The target is tRNA threonylcarbamoyladenosine biosynthesis protein TsaE, from the Parcubacteria group.

Target sequence: MSAKTIISSSPRMTRKSGADFAKYLINNPLGDKALVVALIGDLGSGKTTLLQGFARGLGVKEKILSPTFIIFRKLEIKGLYFRFLYHFDCYRIGAPKDLLALGWKEIVKNPQNIIVVEWADRVSKIIPKNAVRVELRRKGECSREIKLKQQKTARSVI

Starting minibinder: QPFRFASPEQAADFAAYNSEELRKLLARVGPDSDLARRARRLIEIAEDPDFEGKVDEFRRELQELLRAQ

Backbone model:
């Protein structure tokens, strides 16, 4: 298990942390399946703020909006190797079969995809064991704790 | 641990996408540059009929090109 902890003092720093992680991923394309990023944290923990920075760091031009429910979005990545960012928001999803109905299995098989799952703990059984788990915790009004964890394998990125 | 695509179609799509993006890179860099040389090598690998046998070489060389940018 690889782990890294960052304390963010502002939304700007939270967005920068997401962008820095995205840039690292672009330069280390190791997997033979989609890279899955599981965002875990309560409301107000900074998941969407981190994702906004992450998408910016991938070169995604479209704005990431927080209020969408049961939203499956496919966003184009400009660059080599990775082609699409898939954004699943599982806030209102009751079971993993809802992701399967959206084409989850086919999306996960493609190494050109990066998949971000918000509220991933609601669908934990379908999340690959080697997913990068990003746990956000509110520590104060502007302060957030960001923990990145991944099971160590030859194909791990952290 | 060889990198394996889920299907030959996925492999072909991956190779074609990257070959196209590498040609765009070639169009904007100097023809005698290190990046141009690396891009041409990668295109040659991507367009090889045995690309699936060379995908791990492709990934390593692509990573080196990305680090050189």
């Amino acid at each position: 298990m690889s782990a890294k902890t960052i304390i963010s003092s502002s939304p700007r720093m939270t967005r920068k942390s997401g962008a820095d992680f995205a840039k690292y991923l672009i330069n280390n394309p190791l997997g033979d399946k989609a890279l899955v990023v599981a965002l875990i944290g309560d409301l107000g923990s900074g998941k969407t703020t981190l994702l906004q920075g992450f998408a910016r760091g991938l070169g995604v031009k479209e704005k990431i909006l927080s209020p969408t429910f049961i939203i499956f979005r496919k966003l184009e990545i400009k660059g080599l190797y990775f082609r699409f960012l898939y954004h699943f928001d599982c806030y209102r999803i009751g079971a993993p079969k809802d992701l399967l109905a959206l084409g989850w299995k086919e999306i996960v098989k493609n190494p050109q995809n990066i998949i971000v799952v918000e509220w991933a703990d609601r669908v934990s059984k379908i999340i690959p064991k080697n997913a990068v788990r990003v746990e956000l915790r509110r520590k104060g009004e502007c302060s957030r704790e960001i923990k990145l964890k991944q099971q160590k394998t030859a194909r791990s990125v952290i | 641990q060889p990198f394996r695509f889920a299907s030959p179609e996925q492999a072909a799509d991956f190779a074609a996408y990257n070959s196209e993006e590498l040609r765009k890179l070639l169009a904007r860099v100097g023809p005698d540059s290190d990046l141009a040389r690396r891009a041409r090598r990668l295109i040659e690998i991507a367009e090889d009929p045995d690309f699936e046998g060379k995908v791990d070489e492709f990934r390593r060389e692509l990573q080196e090109l990305l680090r050189a940018q």

All structures and effects here come from comparing computed models, and none is measured.

## Candidate 1

What happens when the binder takes glutamine 1 to glutamate and phenylalanine 14 to histidine?

Predicted binding is far worse, with no reliable pose. In the starting design, our reference, Gln1 makes a backbone hydrogen bond to target Arg155, and Phe14, in helix 1, rests against target Tyr81 and Gln112. The smaller, more polar histidine may fill that spot poorly.

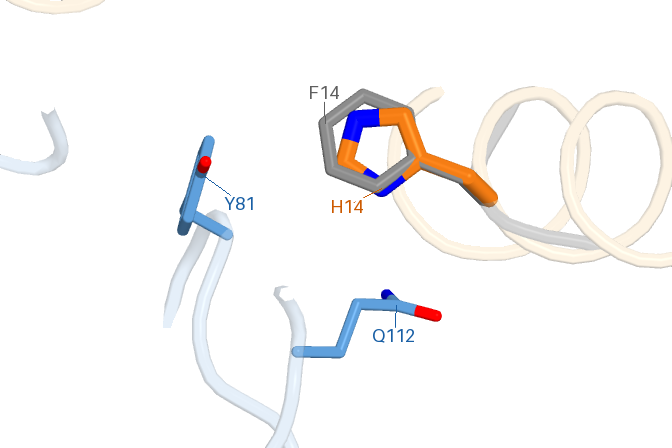
Phenylalanine 14 to histidine, overlaid on the reference pose, with the old side chain gray, the new one orange, and target Tyr81 and Gln112 blue. The close-ups each come from a single predicted structure, whose polar contacts are dashed; some don't hold up in repeat predictions, and the text doesn't count them.

## Candidate 2

How does the binder fare with glutamate 21 to proline and arginine 59 to glutamate?

It is predicted to bind far worse. Glu21 only grazes the target, but proline could disrupt helix 1. Arg59, in helix 3, hydrogen-bonds to the backbone of target Pro29 and Leu30, and glutamate cannot donate such bonds.

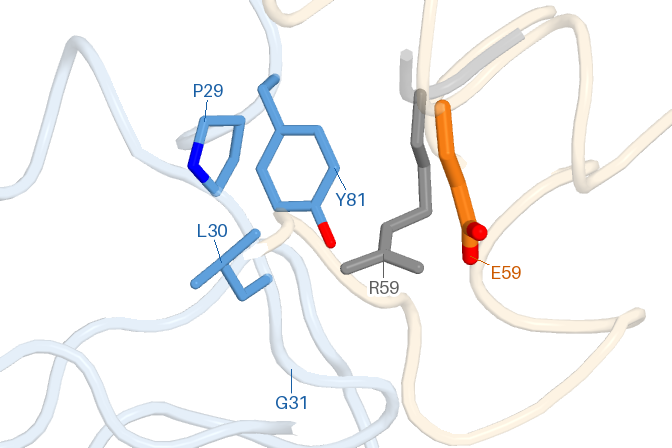
Arginine 59 to glutamate, overlaid on the reference pose by target Pro29, Leu30, Gly31 and Tyr81.

## Candidate 3

What follows from phenylalanine 14 to isoleucine and glutamate 21 to methionine?

The model predicts much worse binding and cannot place the binder confidently. Isoleucine keeps position 14 hydrophobic, but its branched shape may not replace a flat ring against target Tyr81. Methionine's share is unknown.

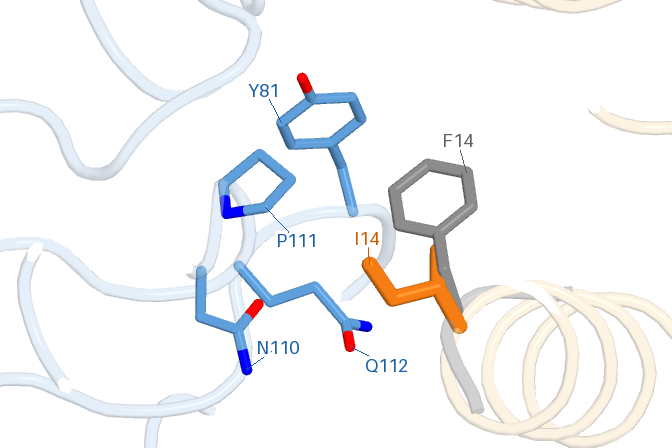
Phenylalanine 14 to isoleucine, overlaid on the reference pose by target Tyr81, Pro111 and Gln112.

## Candidate 4

What about phenylalanine 3 to tyrosine with glycine 53 to alanine?

This candidate is predicted to bind worse, and its pose is uncertain. Phe3, in a binder loop, lies against target Gly31, Asp32 and Pro111, where an added hydroxyl may fit awkwardly. Gly53 has no steady target contact, so any effect there is probably indirect.

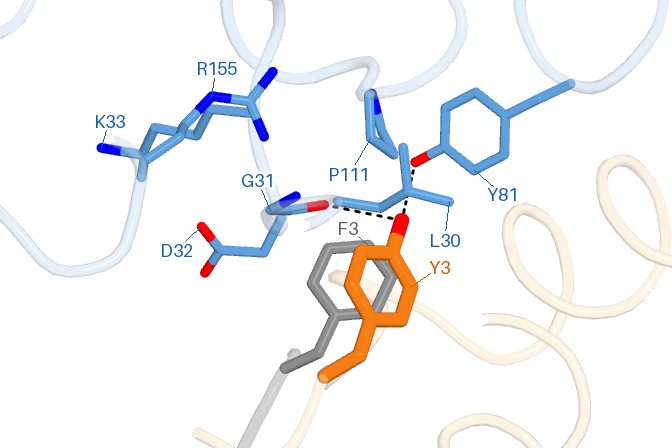
Phenylalanine 3 to tyrosine near target Gly31, Asp32 and Pro111.

## Candidate 5

How do glutamate 21 to glutamine and leucine 62 to methionine affect the binder?

Together they are predicted to improve binding, making this the reference. Gln21 remains marginal. In helix 3, Leu62 touches target Leu80 and Tyr81, whereas the flexible Met62 reaches Leu30 and Tyr81.

Binder Asp13 gains a salt bridge with target Arg83, and Arg59 gains hydrogen bonds to target Tyr81 and the Gly31 backbone. Binder residues 1, 3 and 10 each lose a contact. The interface seems to resettle, though neither substitution can be credited alone.

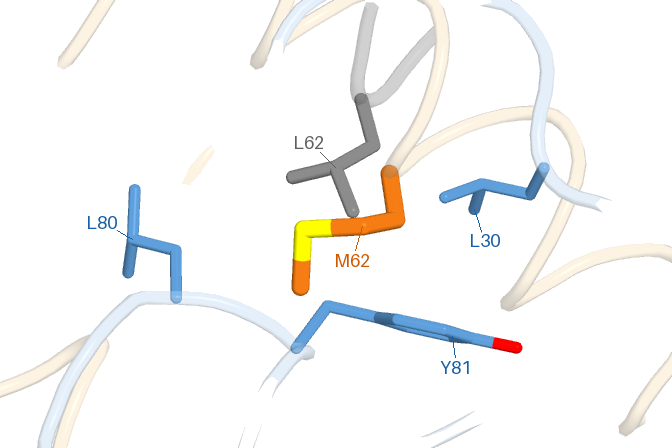
Leucine 62 to methionine beside target Leu30, Leu80 and Tyr81.

## Candidate 6

What is the effect of glutamine 21 to isoleucine and arginine 59 to asparagine?

The binder is predicted to bind far worse. Besides its hydrogen bonds, the reference's Arg59 forms a salt bridge with target Asp32. Asparagine, short and neutral, is unlikely to reproduce that network. Gln21 has little contact to lose.

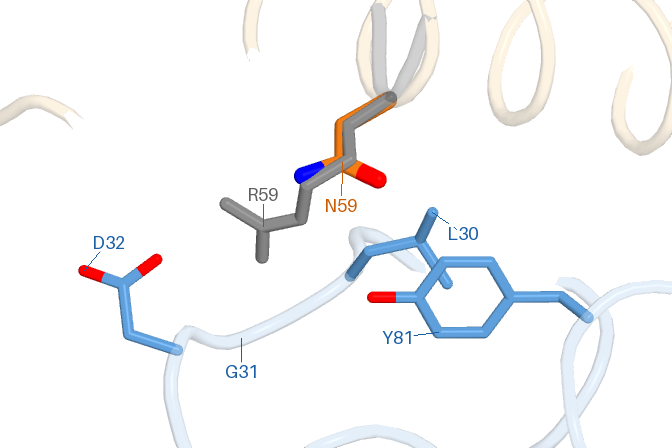
Arginine 59 to asparagine, overlaid on the reference pose by target Gly31, Asp32 and Tyr81.

## Candidate 7

Where do phenylalanine 3 to leucine and asparagine 18 to aspartate lead?

They lead to much worse predicted binding. Asn18, in helix 1, hydrogen-bonds to the backbone of target Tyr81. If its amide is the donor, aspartate cannot stand in despite its similar shape. Leucine may also cover target Pro111 less well than Phe3.

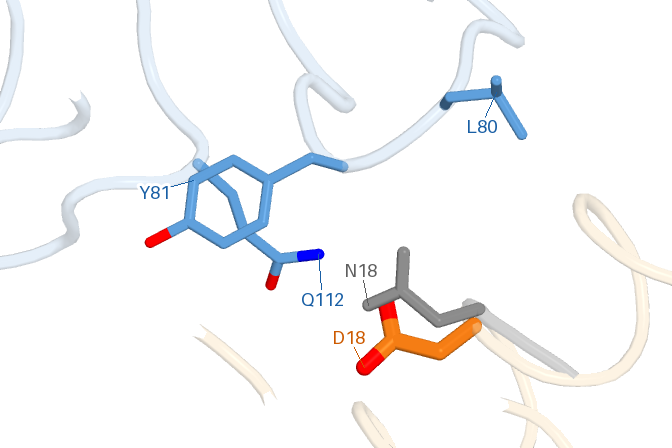
Asparagine 18 to aspartate, overlaid on the reference pose by target Leu80, Tyr81 and Gln112.

## Candidate 8

What if the binder takes leucine 22 to tyrosine and arginine 59 to glutamate?

Binding is predicted to be far worse. Glutamate would relieve Arg59's like-charge encounter with target Arg155, but would replace the salt bridge to Asp32 with likely repulsion. Tyrosine may also be too bulky where Leu22, in helix 1, meets target Leu80.

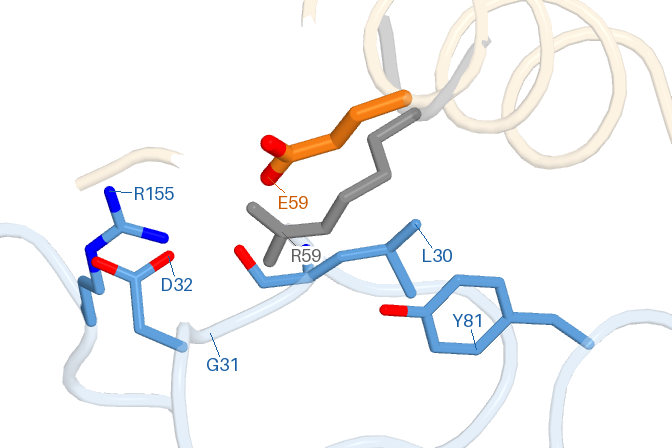
Arginine 59 to glutamate, overlaid on the reference pose by target Asp32, Tyr81 and Arg155.

## Candidate 9

How does the design respond to glutamine 10 to glutamate and leucine 25 to phenylalanine?

It is predicted to bind better and becomes the reference. Both positions are in helix 1. Gln10 only brushes target Asn110, and Glu10 has no steady contact. Leu25 scarcely reaches target Leu80, but the larger Phe25 settles against it.

Binder Leu65 also meets Leu80, while Tyr17 and Gln21 pick up target Phe82 and Lys78, respectively. Fuller burial of Leu80 is a plausible explanation, though the substitutions are not separated.

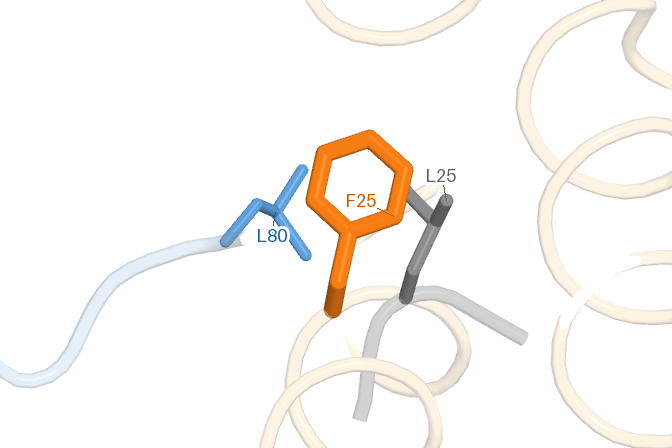
Leucine 25 to phenylalanine beside target Leu80.

## Candidate 10

What comes of phenylalanine 14 to valine and arginine 67 to proline?

The prediction is far worse binding, without a dependable pose. Valine is probably too small to span target Tyr81 and Gln112. Proline would remove Arg67's hydrogen bond to the backbone of target Asn27 and could distort the end of helix 3.

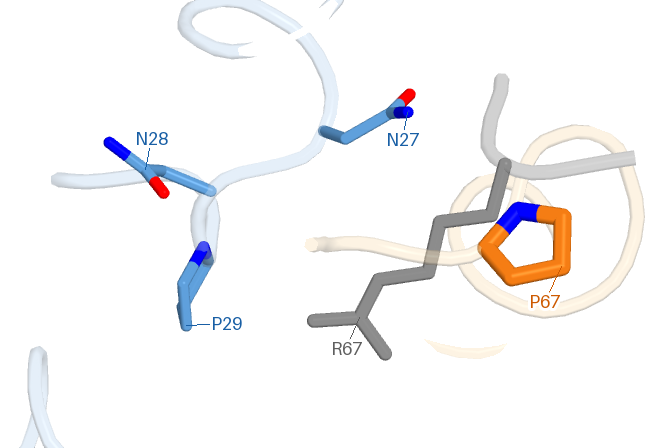
Arginine 67 to proline, overlaid on the reference pose by target Asn27, Asn28 and Pro29.

## Candidate 11

How does aspartate 13 to glutamine with arginine 59 to glycine compare?

It is predicted to bind much worse than the reference. The substitutions remove the charges behind both salt bridges, Asp13 to target Arg83 and Arg59 to target Asp32. Glycine may also loosen helix 3.

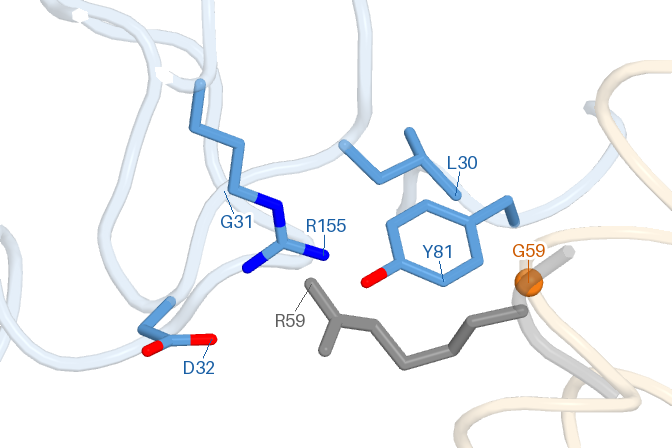
Arginine 59 to glycine, overlaid on the reference pose by target Gly31, Asp32 and Tyr81.

## Candidate 12

What do phenylalanine 14 to tyrosine and arginine 67 to glutamine do?

Predicted binding becomes far worse. Tyrosine keeps the ring, so the site by target Tyr81 and Gln112 may demand phenylalanine's exact size and nonpolar character, consistent with the histidine, isoleucine and valine results. Shortening Arg67, which touches target Asn27, could also contribute.

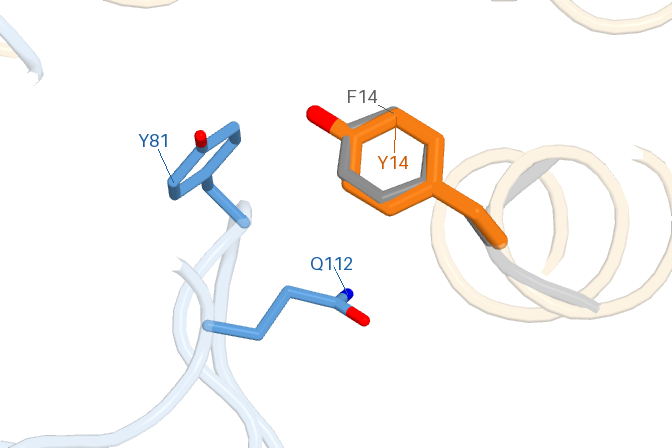
Phenylalanine 14 to tyrosine, overlaid on the reference pose by target Tyr81 and Gln112.

## Candidate 13

What results from phenylalanine 25 to valine and glutamine 63 to glutamate?

This pair is predicted to bind far worse. Valine probably falls short of target Leu80. Gln63, in helix 3, hydrogen-bonds to the backbone of target Asn27, Asn28 and Leu30, and glutamate has no side-chain donor for backbone carbonyls.

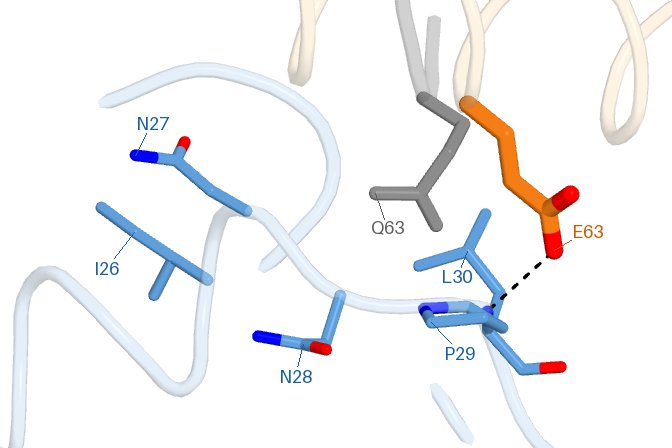
Glutamine 63 to glutamate near target Asn27, Asn28, Pro29 and Leu30.

## Candidate 14

How do serine 19 to isoleucine and methionine 62 to lysine play out?

Much worse binding is predicted, with no convincing pose. Ser19 has no steady target contact, but Met62 nestles against target Leu30 and Tyr81. Lysine would bring a charge into that hydrophobic patch, the likelier cause.

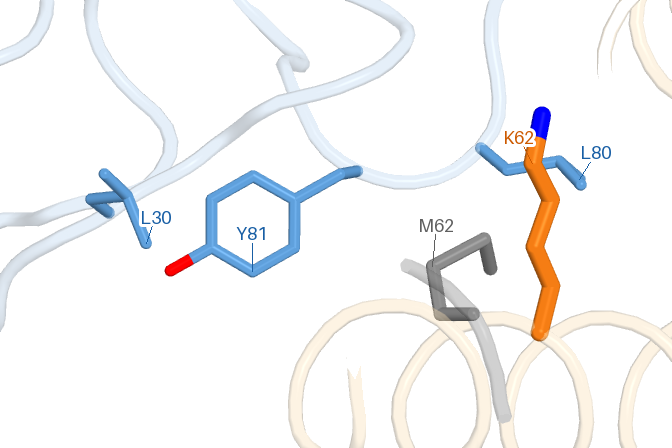
Methionine 62 to lysine beside target Leu30, Leu80 and Tyr81.

## Candidate 15

What happens with glutamate 52 to glutamine and glutamine 63 to histidine?

The candidate is predicted to bind better and takes over as the reference. Position 52 makes no steady target contact either way. His63 keeps the hydrogen bonds to the backbone of target Asn27 and Asn28, drops the one to Leu30, and lies against Asn28 as well as Pro29 and Leu30. A ring that can donate hydrogen bonds may suit this loop.

Binder Leu66 gains contact with target Leu30, Arg59 trades its hydrogen bond to Tyr81 for packing, and Arg67 loses its hydrogen bond to Asn27. Gln52 may contribute indirectly.

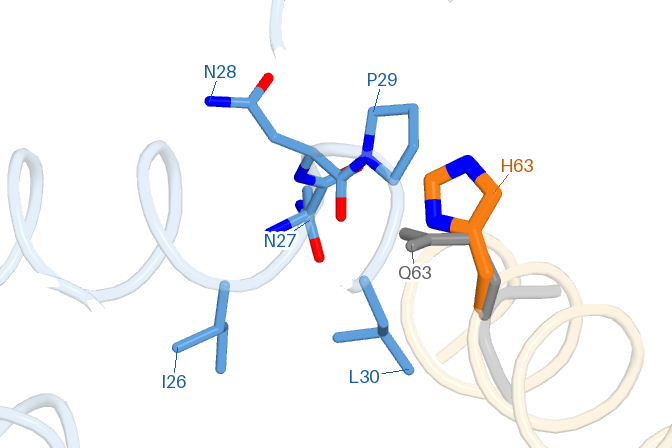
Glutamine 63 to histidine near target Asn27, Asn28, Pro29 and Leu30.

## Candidate 16

What is the outcome of asparagine 18 to leucine and glutamine 21 to tyrosine?

The binder is predicted to bind far worse. Leucine's side chain cannot keep Asn18's hydrogen bond to the backbone of target Tyr81, and tyrosine may crowd target Lys78 and Gly79, where Gln21 rests.

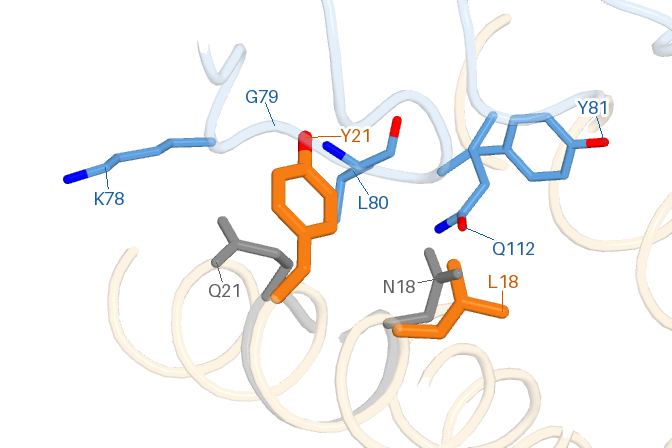
Asparagine 18 to leucine and glutamine 21 to tyrosine, overlaid on the reference pose by target Lys78, Gly79 and Tyr81.

## What the target wants

The best design is candidate 15, which carries Glu10, Gln21, Phe25, Gln52, Met62 and His63. It has a confidently modelled interface and is predicted to bind far better than the start.

Final sequence: QPFRFASPEEAADFAAYNSEQLRKFLARVGPDSDLARRARRLIEIAEDPDFQGKVDEFRREMHELLRAQ

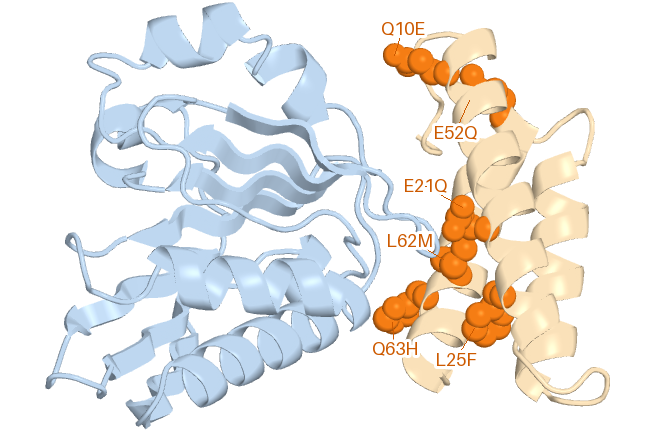
The final complex, with the target pale blue, the binder pale orange and side chains that differ from the start as orange spheres.

Because substitutions come in pairs, single-position preferences are inferences. The predictions favor hydrophobic cover for target Leu30, Leu80 and Tyr81, supplied by binder Phe14, Leu22, Phe25, Met62, Leu65 and Leu66, with Phe3 on target Pro111. They also favor hydrogen bonds to the target's loop backbone from Tyr17, Asn18, Arg59 and His63, a modest polar side chain such as glutamine at 21, and salt bridges from Asp13 to target Arg83 and from Arg59 to target Asp32.

They disfavor replacing binder Phe3, Phe14, Asn18 or Arg59, placing acids at the likely donor positions 18, 59 and 63, putting a charge at 62, and introducing proline into the contacting helices.